The target is the Stage 0 sporulation protein A homolog from Clostridia.

Target sequence: MRIALCSYSQKEKETALLMRLGKVDRFDNGVFCVYAMQRDGPYDAVVVMEDGARGMNFCMSIRGYSKDVPLLWISDQAEFEPQSRRMQADTFLVKPVTEYQLREAVSQLLQKTTRRNEPREEDE

Starting minibinder sequence: NLGVTLEEAKELIKEAAELVEEAEKLVDAMKVGDEYEILLEDALFALNRFDVKFLPEKEQKEVDKVFDHASKVFAKALRKKRAAEAAQ

All structures and binding outcomes here are computed, not measured.

The first design carries F67V, and its predicted binding falls far below that of the start. On helix 3 of the binder, F67 lies against the target's A53, R54 and N57. With valine there, the complex cannot be modelled with confidence, so there are no new contacts to read. A short, branched side chain probably cannot cover the surface that the ring covers. The start remains the current lead.

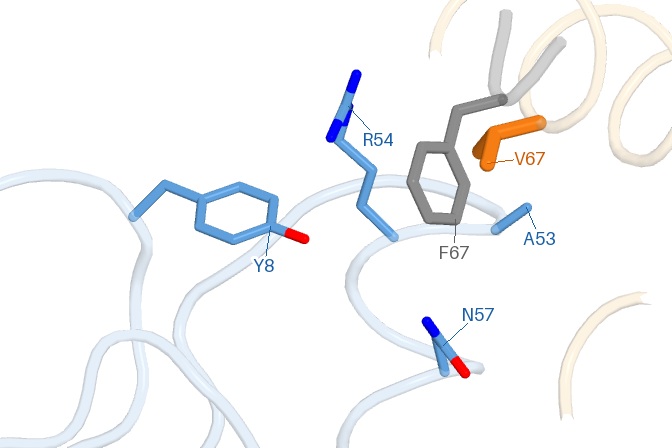
F67V beside target Y8, A53, R54 and N57, with the old side chain gray, the new one orange and the target's residues blue. Throughout, dashed lines are the polar contacts of just the one model drawn; the discussion ignores those that don't recur across predictions.

The F67Y design is built from the current lead and is predicted to be the stronger binder. Tyrosine keeps the ring against target A53 and R54 and makes a hydrogen bond to target N57, which also gains one to the backbone of binder L44. The likely advantage is a polar group added beside an amide without giving up the aromatic packing. Y67 is carried forward.

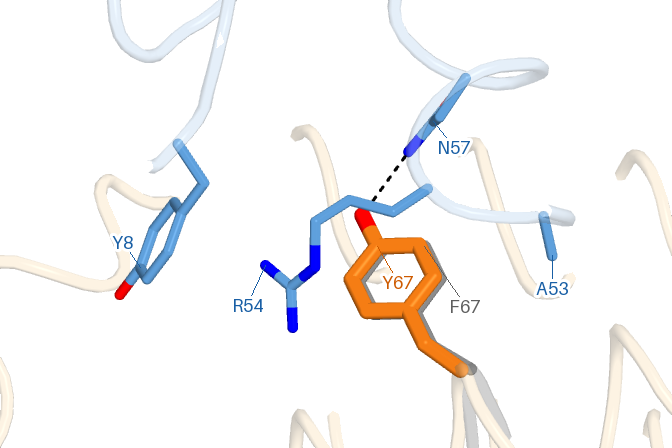
F67Y with target Y8, A53, R54 and N57.

For N48D, the prediction is much weaker binding than the current lead's. N48, on binder helix 2, hydrogen-bonds to target S61; aspartate keeps that bond and adds contact with target V31. These contacts do not explain the loss, though a negative charge may be costly to shield from water where a neutral amide sat. N48 stays.

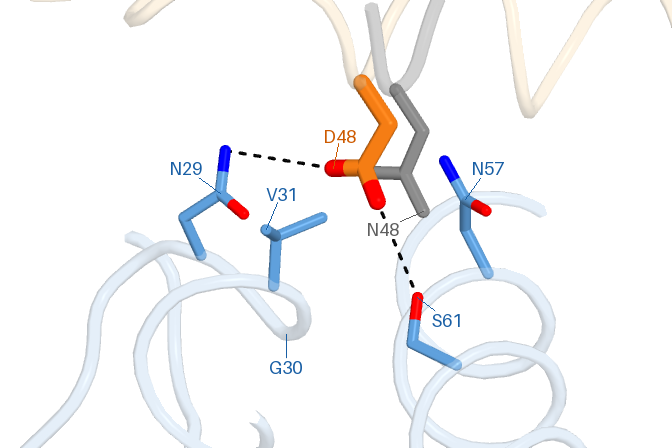
N48D among target N29, V31, N57 and S61.

Compared with the current lead, N1S is judged equivalent in predicted binding. Neither asparagine nor serine makes a lasting contact with the target from the binder's N-terminal loop, which fits the lack of effect. The mutation is not kept.

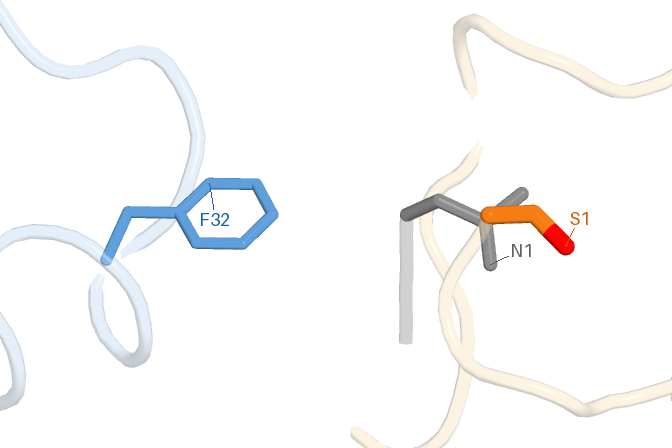
N1S shown with target F32.

With L47P, modelled binding deteriorates sharply. L47, on binder helix 2, only grazes target N57, and proline has no stable contact at all. The changes spread further: binder L44 shifts its packing from target N57 to A53, and binder Y67 still touches N57 but loses its hydrogen bond. Proline cannot donate a helical backbone hydrogen bond, so it may distort the segment that positions these neighbors. The current lead is unchanged.

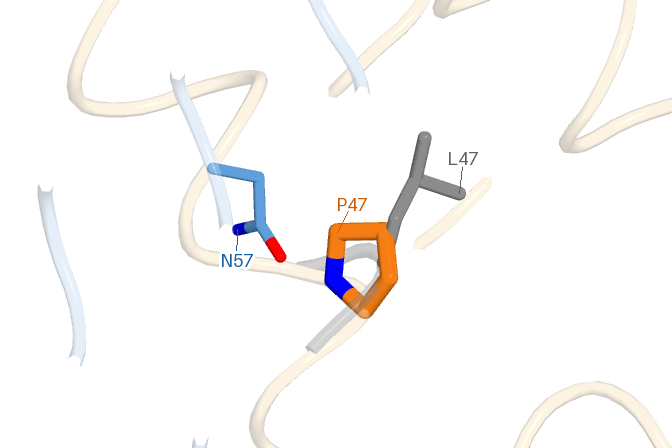
L47P next to target N57.

The D64E design is expected to bind neither more nor less strongly than the current lead. D64, on binder helix 3, forms a salt bridge with target R54, whereas the longer glutamate hardly meets that arginine. The charge is conserved, and the close pairing seems to contribute little. D64 is retained.

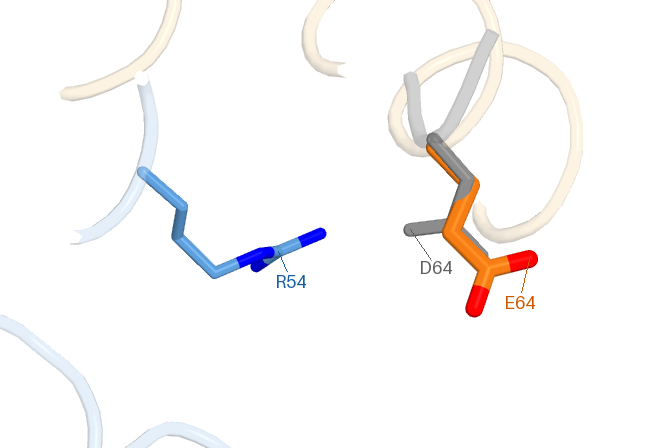
D64E next to target R54.

For Y67W, the computed result is a large loss of binding. Like tyrosine, tryptophan rests on target A53 and R54 and hydrogen-bonds to N57, and it also reaches target Y8. Elsewhere, binder N48 and D51 gain hydrogen bonds to the target's N57 backbone and N29, respectively, and binder D68 gains a salt bridge to R54. These gains leave the outcome unexplained. The larger ring may fit with strain, and extra contacts need not mean a better interface. Y67 stays.

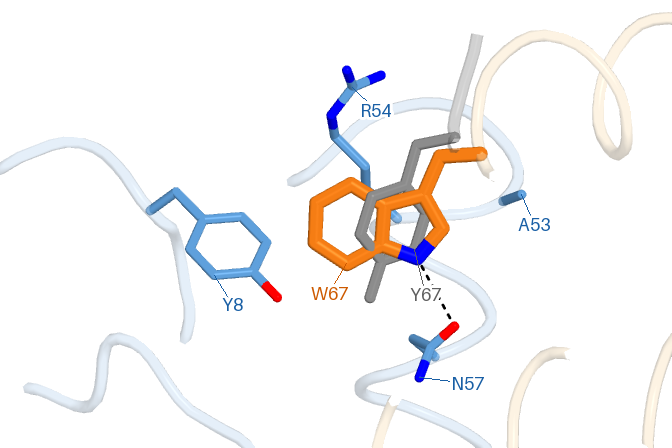
Y67W with target Y8, A53, R54 and N57.

Set against the current lead, L47M is predicted to bind worse. Both side chains just brush target N57, and the only new contact is a salt bridge from binder D68 to target R54, so the interface offers no clear cause. Leucine may support the binder's own helix packing better than the more flexible methionine does. The mutation is dropped.

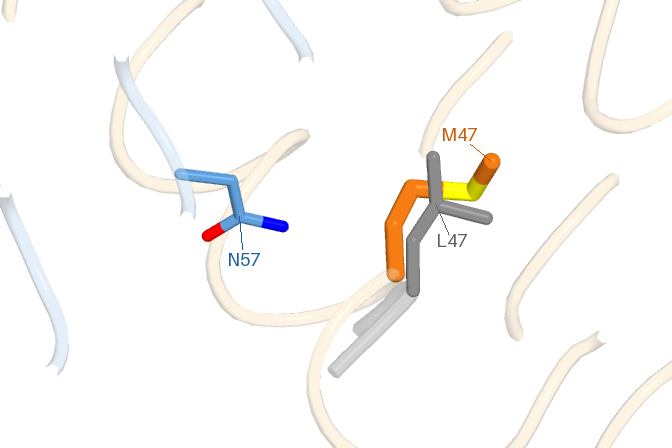
L47M next to target N57.

With Y67Q, predicted binding drops steeply. Glutamine still lies against target R54 but gives up the contact with A53 and the hydrogen bond to N57. Binder L44 picks up A53 while losing its own backbone bond to N57. Taken with valine and tryptophan, this suggests that the site suits a single six-membered ring, and that neither polarity nor bulk can substitute. The current lead keeps Y67.

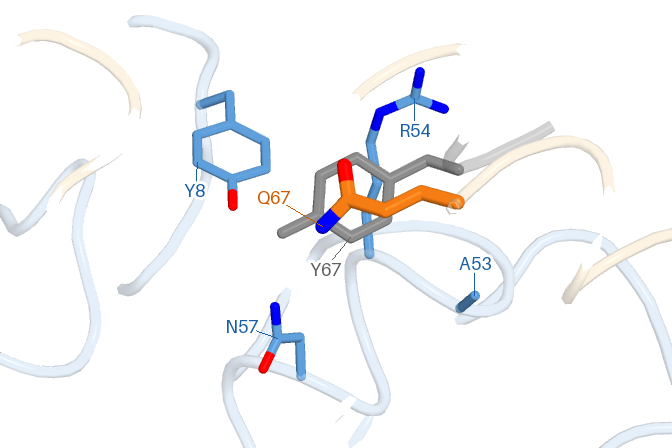
Y67Q with target Y8, A53, R54 and N57.

The E41I design, made from the current lead, is modelled as the stronger binder. E41, on binder helix 2, touches target M60 and forms a salt bridge with target R86. Isoleucine keeps only the M60 contact, and the hydrogen bond from binder E37 to target Q83 also disappears. A plausible reading is that a nonpolar neighbor suits methionine well enough to outweigh polar bonds that must compete with water. I41 is carried forward.

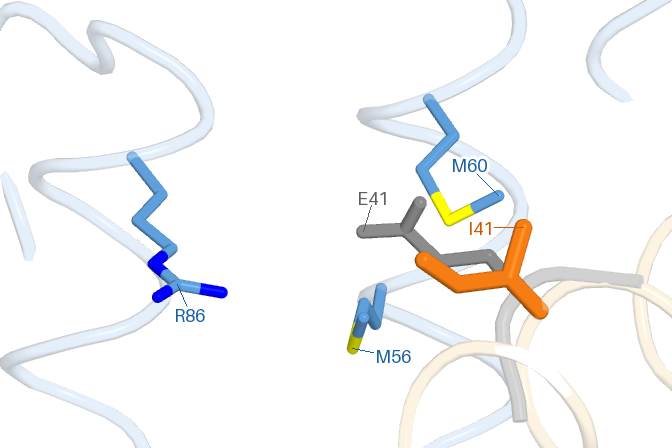
E41I with target M56, M60 and R86.

For F74I, the prediction is essentially unchanged binding. In the current lead, F74 on binder helix 3 meets target F80. Isoleucine contacts target A53, M56, F80 and Q83, and binder R79 comes to rest against target E79. This largely nonpolar patch appears to accept either an aromatic or an aliphatic side chain. With no clear gain, F74 stays.

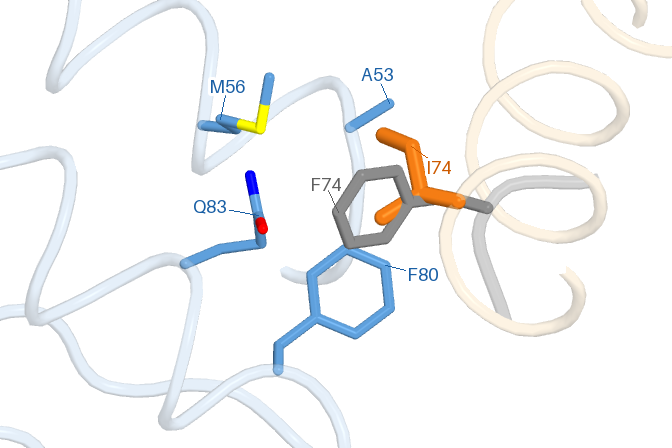
F74I among target A53, M56, F80 and Q83.

Weighed against the current lead, D51V has worse predicted binding. D51, in the binder loop after helix 2, touches target F32 and sits near the like charge of target D28. Valine removes that repulsion and contacts target N29 and F32, while binder L2 and E37 gain contacts elsewhere. However, binder L44 and N48 lose their packing and hydrogen bond, respectively, with target N57, and binder V52 leaves target Y8. Those losses may outweigh the local relief, and D51 is kept.

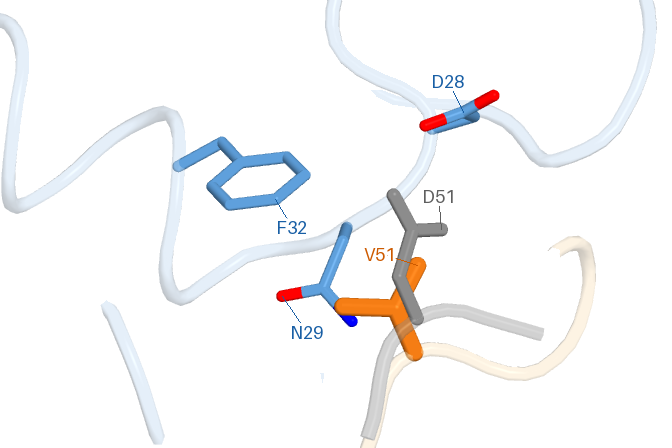
D51V with target D28, N29 and F32.

With E37L, computed binding improves on the current lead. E37, on binder helix 2, forms a salt bridge with target R86, while leucine only skims Q83 and R86. Binder A75 gains contact with target E79, and binder N48 trades its hydrogen bond to target N57 for packing. Such light contacts do not fully explain the gain, though leucine favors helices and avoids the cost of stripping water from a carboxylate. L37 joins Y67 and I41 in the current lead.

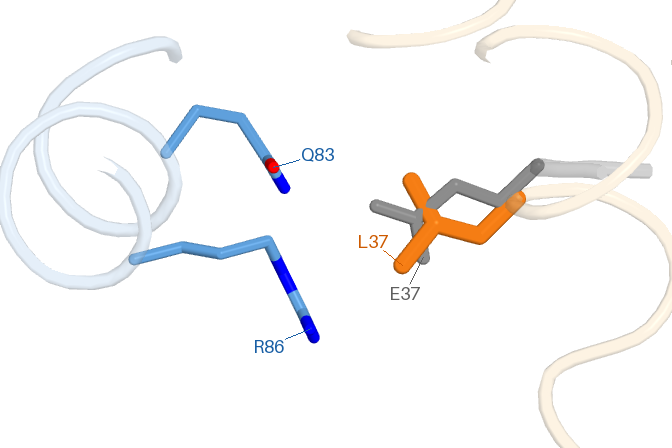
E37L beside target Q83 and R86.

The F45K/L78T design is predicted to be about as strong a binder as the current lead. On binder helix 2, lysine preserves phenylalanine's contact with target M60, presumably through its hydrocarbon stem. On helix 3, threonine keeps leucine's contacts with target E79 and P82 and adds a hydrogen bond to the E79 backbone. Binder R79 gains a salt bridge to E79, binder D51 moves clear of target D28, and binder V52 and K53 lose their packing against target Y8. The mutations may each be neutral or may cancel, and the pair is set aside.

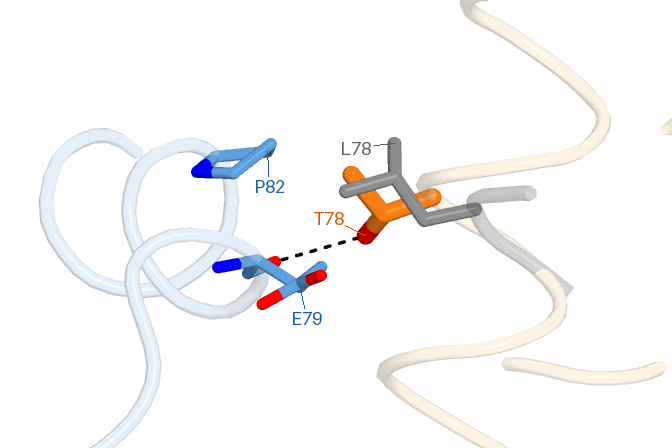
L78T beside target E79 and P82.

For K53E, the modelled outcome is greatly weakened binding. From the binder loop, K53 hydrogen-bonds to the backbone of target Y8 and lies along Y8 and D28. Glutamate loses these contacts and puts a negative charge beside D28. Binder D51 also comes off target F32, and binder L44 loses packing with target A53 and N57, which suggests that the repulsion disturbs more than the loop. K53 stays.

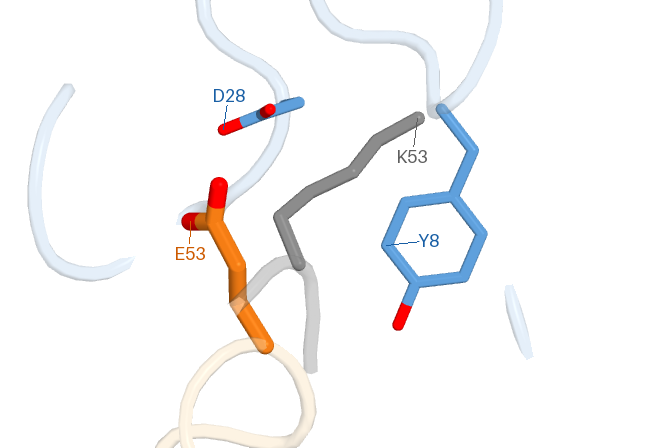
K53E with target Y8 and D28.

Assessed against the current lead, D64S comes out equivalent in predicted binding. Serine replaces the salt bridge to target R54 with a hydrogen bond. Together with D64E, this implies that binder position 64 tolerates different polar side chains and need not be charged. D64 remains.

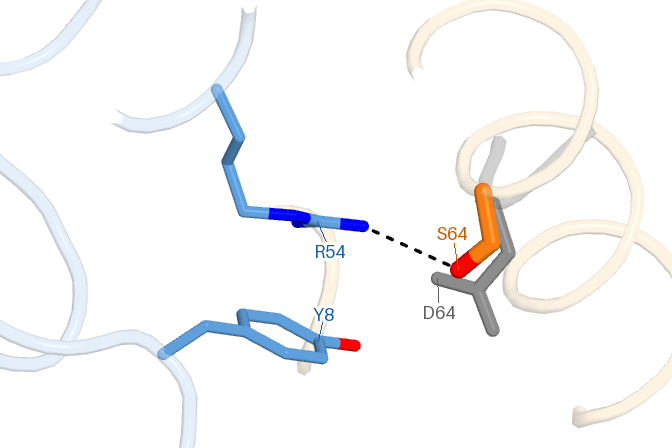
D64S with target Y8 and R54.

With L37P/F50Q, expected binding deteriorates greatly. Proline in binder helix 2 loses leucine's light contact with target Q83 and R86, while binder loop position 50 grazes target N29 both before and after. Binder E35 and Y36 now engage R86, and Y36 also bonds to Q83, but binder K53, S71 and F74 lose packing with target Y8, F80 and Q83, respectively. Helix distortion by proline is a reasonable suspicion, although neither mutation is tested alone. Both are discarded.

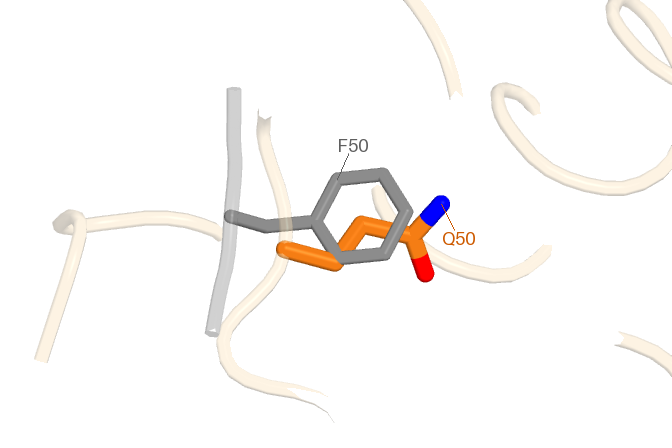
F50Q, with no target residue near enough to be drawn.

The S71W design, built from the current lead, is predicted to be by far the weaker binder. S71, on binder helix 3, hydrogen-bonds to the backbone of target A53 and sits against target F80. With tryptophan, no reliable arrangement of the complex emerges. A serine that reaches the target's backbone implies a close approach, probably too close for an indole ring. S71 is kept.

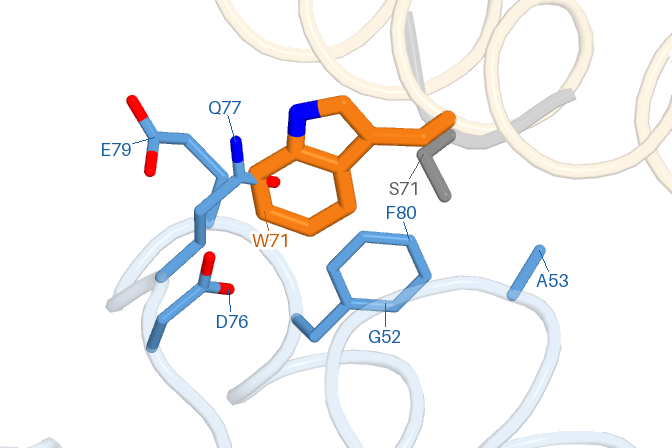
S71W laid onto the earlier design's pose, with target G52, A53, D76, Q77, E79 and F80.

For V32L/L78T, the prediction is improved binding over the current lead. Binder loop position 32 has no persistent target contact with either side chain. T78 again touches target E79 and P82 and hydrogen-bonds to the E79 backbone, while binder R79 gains packing and a salt bridge with E79. It is tempting to credit threonine, but it gave no net gain alongside F45K, and L32 could act through the binder's own fold. The gain belongs to the pair, and both are carried forward.

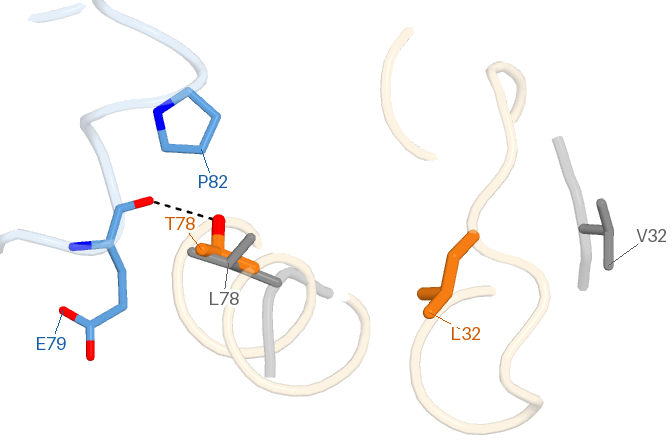
L78T and V32L, with target E79 and P82.

The best design overall is therefore V32L/E37L/E41I/F67Y/L78T. It is predicted to bind far better than the start, and its interface is modelled with confidence.

Final sequence: NLGVTLEEAKELIKEAAELVEEAEKLVDAMKLGDEYLILLIDALFALNRFDVKFLPEKEQKEVDKVYDHASKVFAKATRKKRAAEAAQ

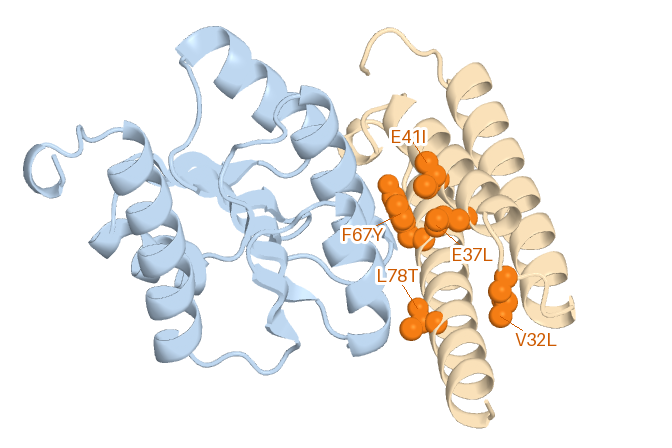
The whole final complex, with the target pale blue, the binder pale orange and the side chains that differ from the start as orange spheres.

The predictions favor a binder that fits closely around the target's A53, R54 and N57. On binder helix 3, that means tyrosine at 67, offering both a ring and a hydrogen bond, and a small serine at 71 against the target's backbone. Position 74 can be phenylalanine or isoleucine over target M56 and F80, and position 64 accepts aspartate, glutamate or serine. Threonine at 78, which engages target E79 alongside binder R79, is favored in combination with L32.

On binder helix 2, the models favor nonpolar side chains over glutamate at 37 and 41, facing target R86 and M60, even at the price of salt bridges. They retain L44 against target A53, M56 and M60, though it is never varied, and they prefer leucine at 47 and a neutral asparagine at 48 beside target N57 and S61. In the following binder loop, they favor aspartate over valine at 51 and a positive lysine at 53 near target Y8 and D28. They argue against negative charge at 48 or 53, great bulk at 71, a nonaromatic or oversized side chain at 67, and proline within helix 2.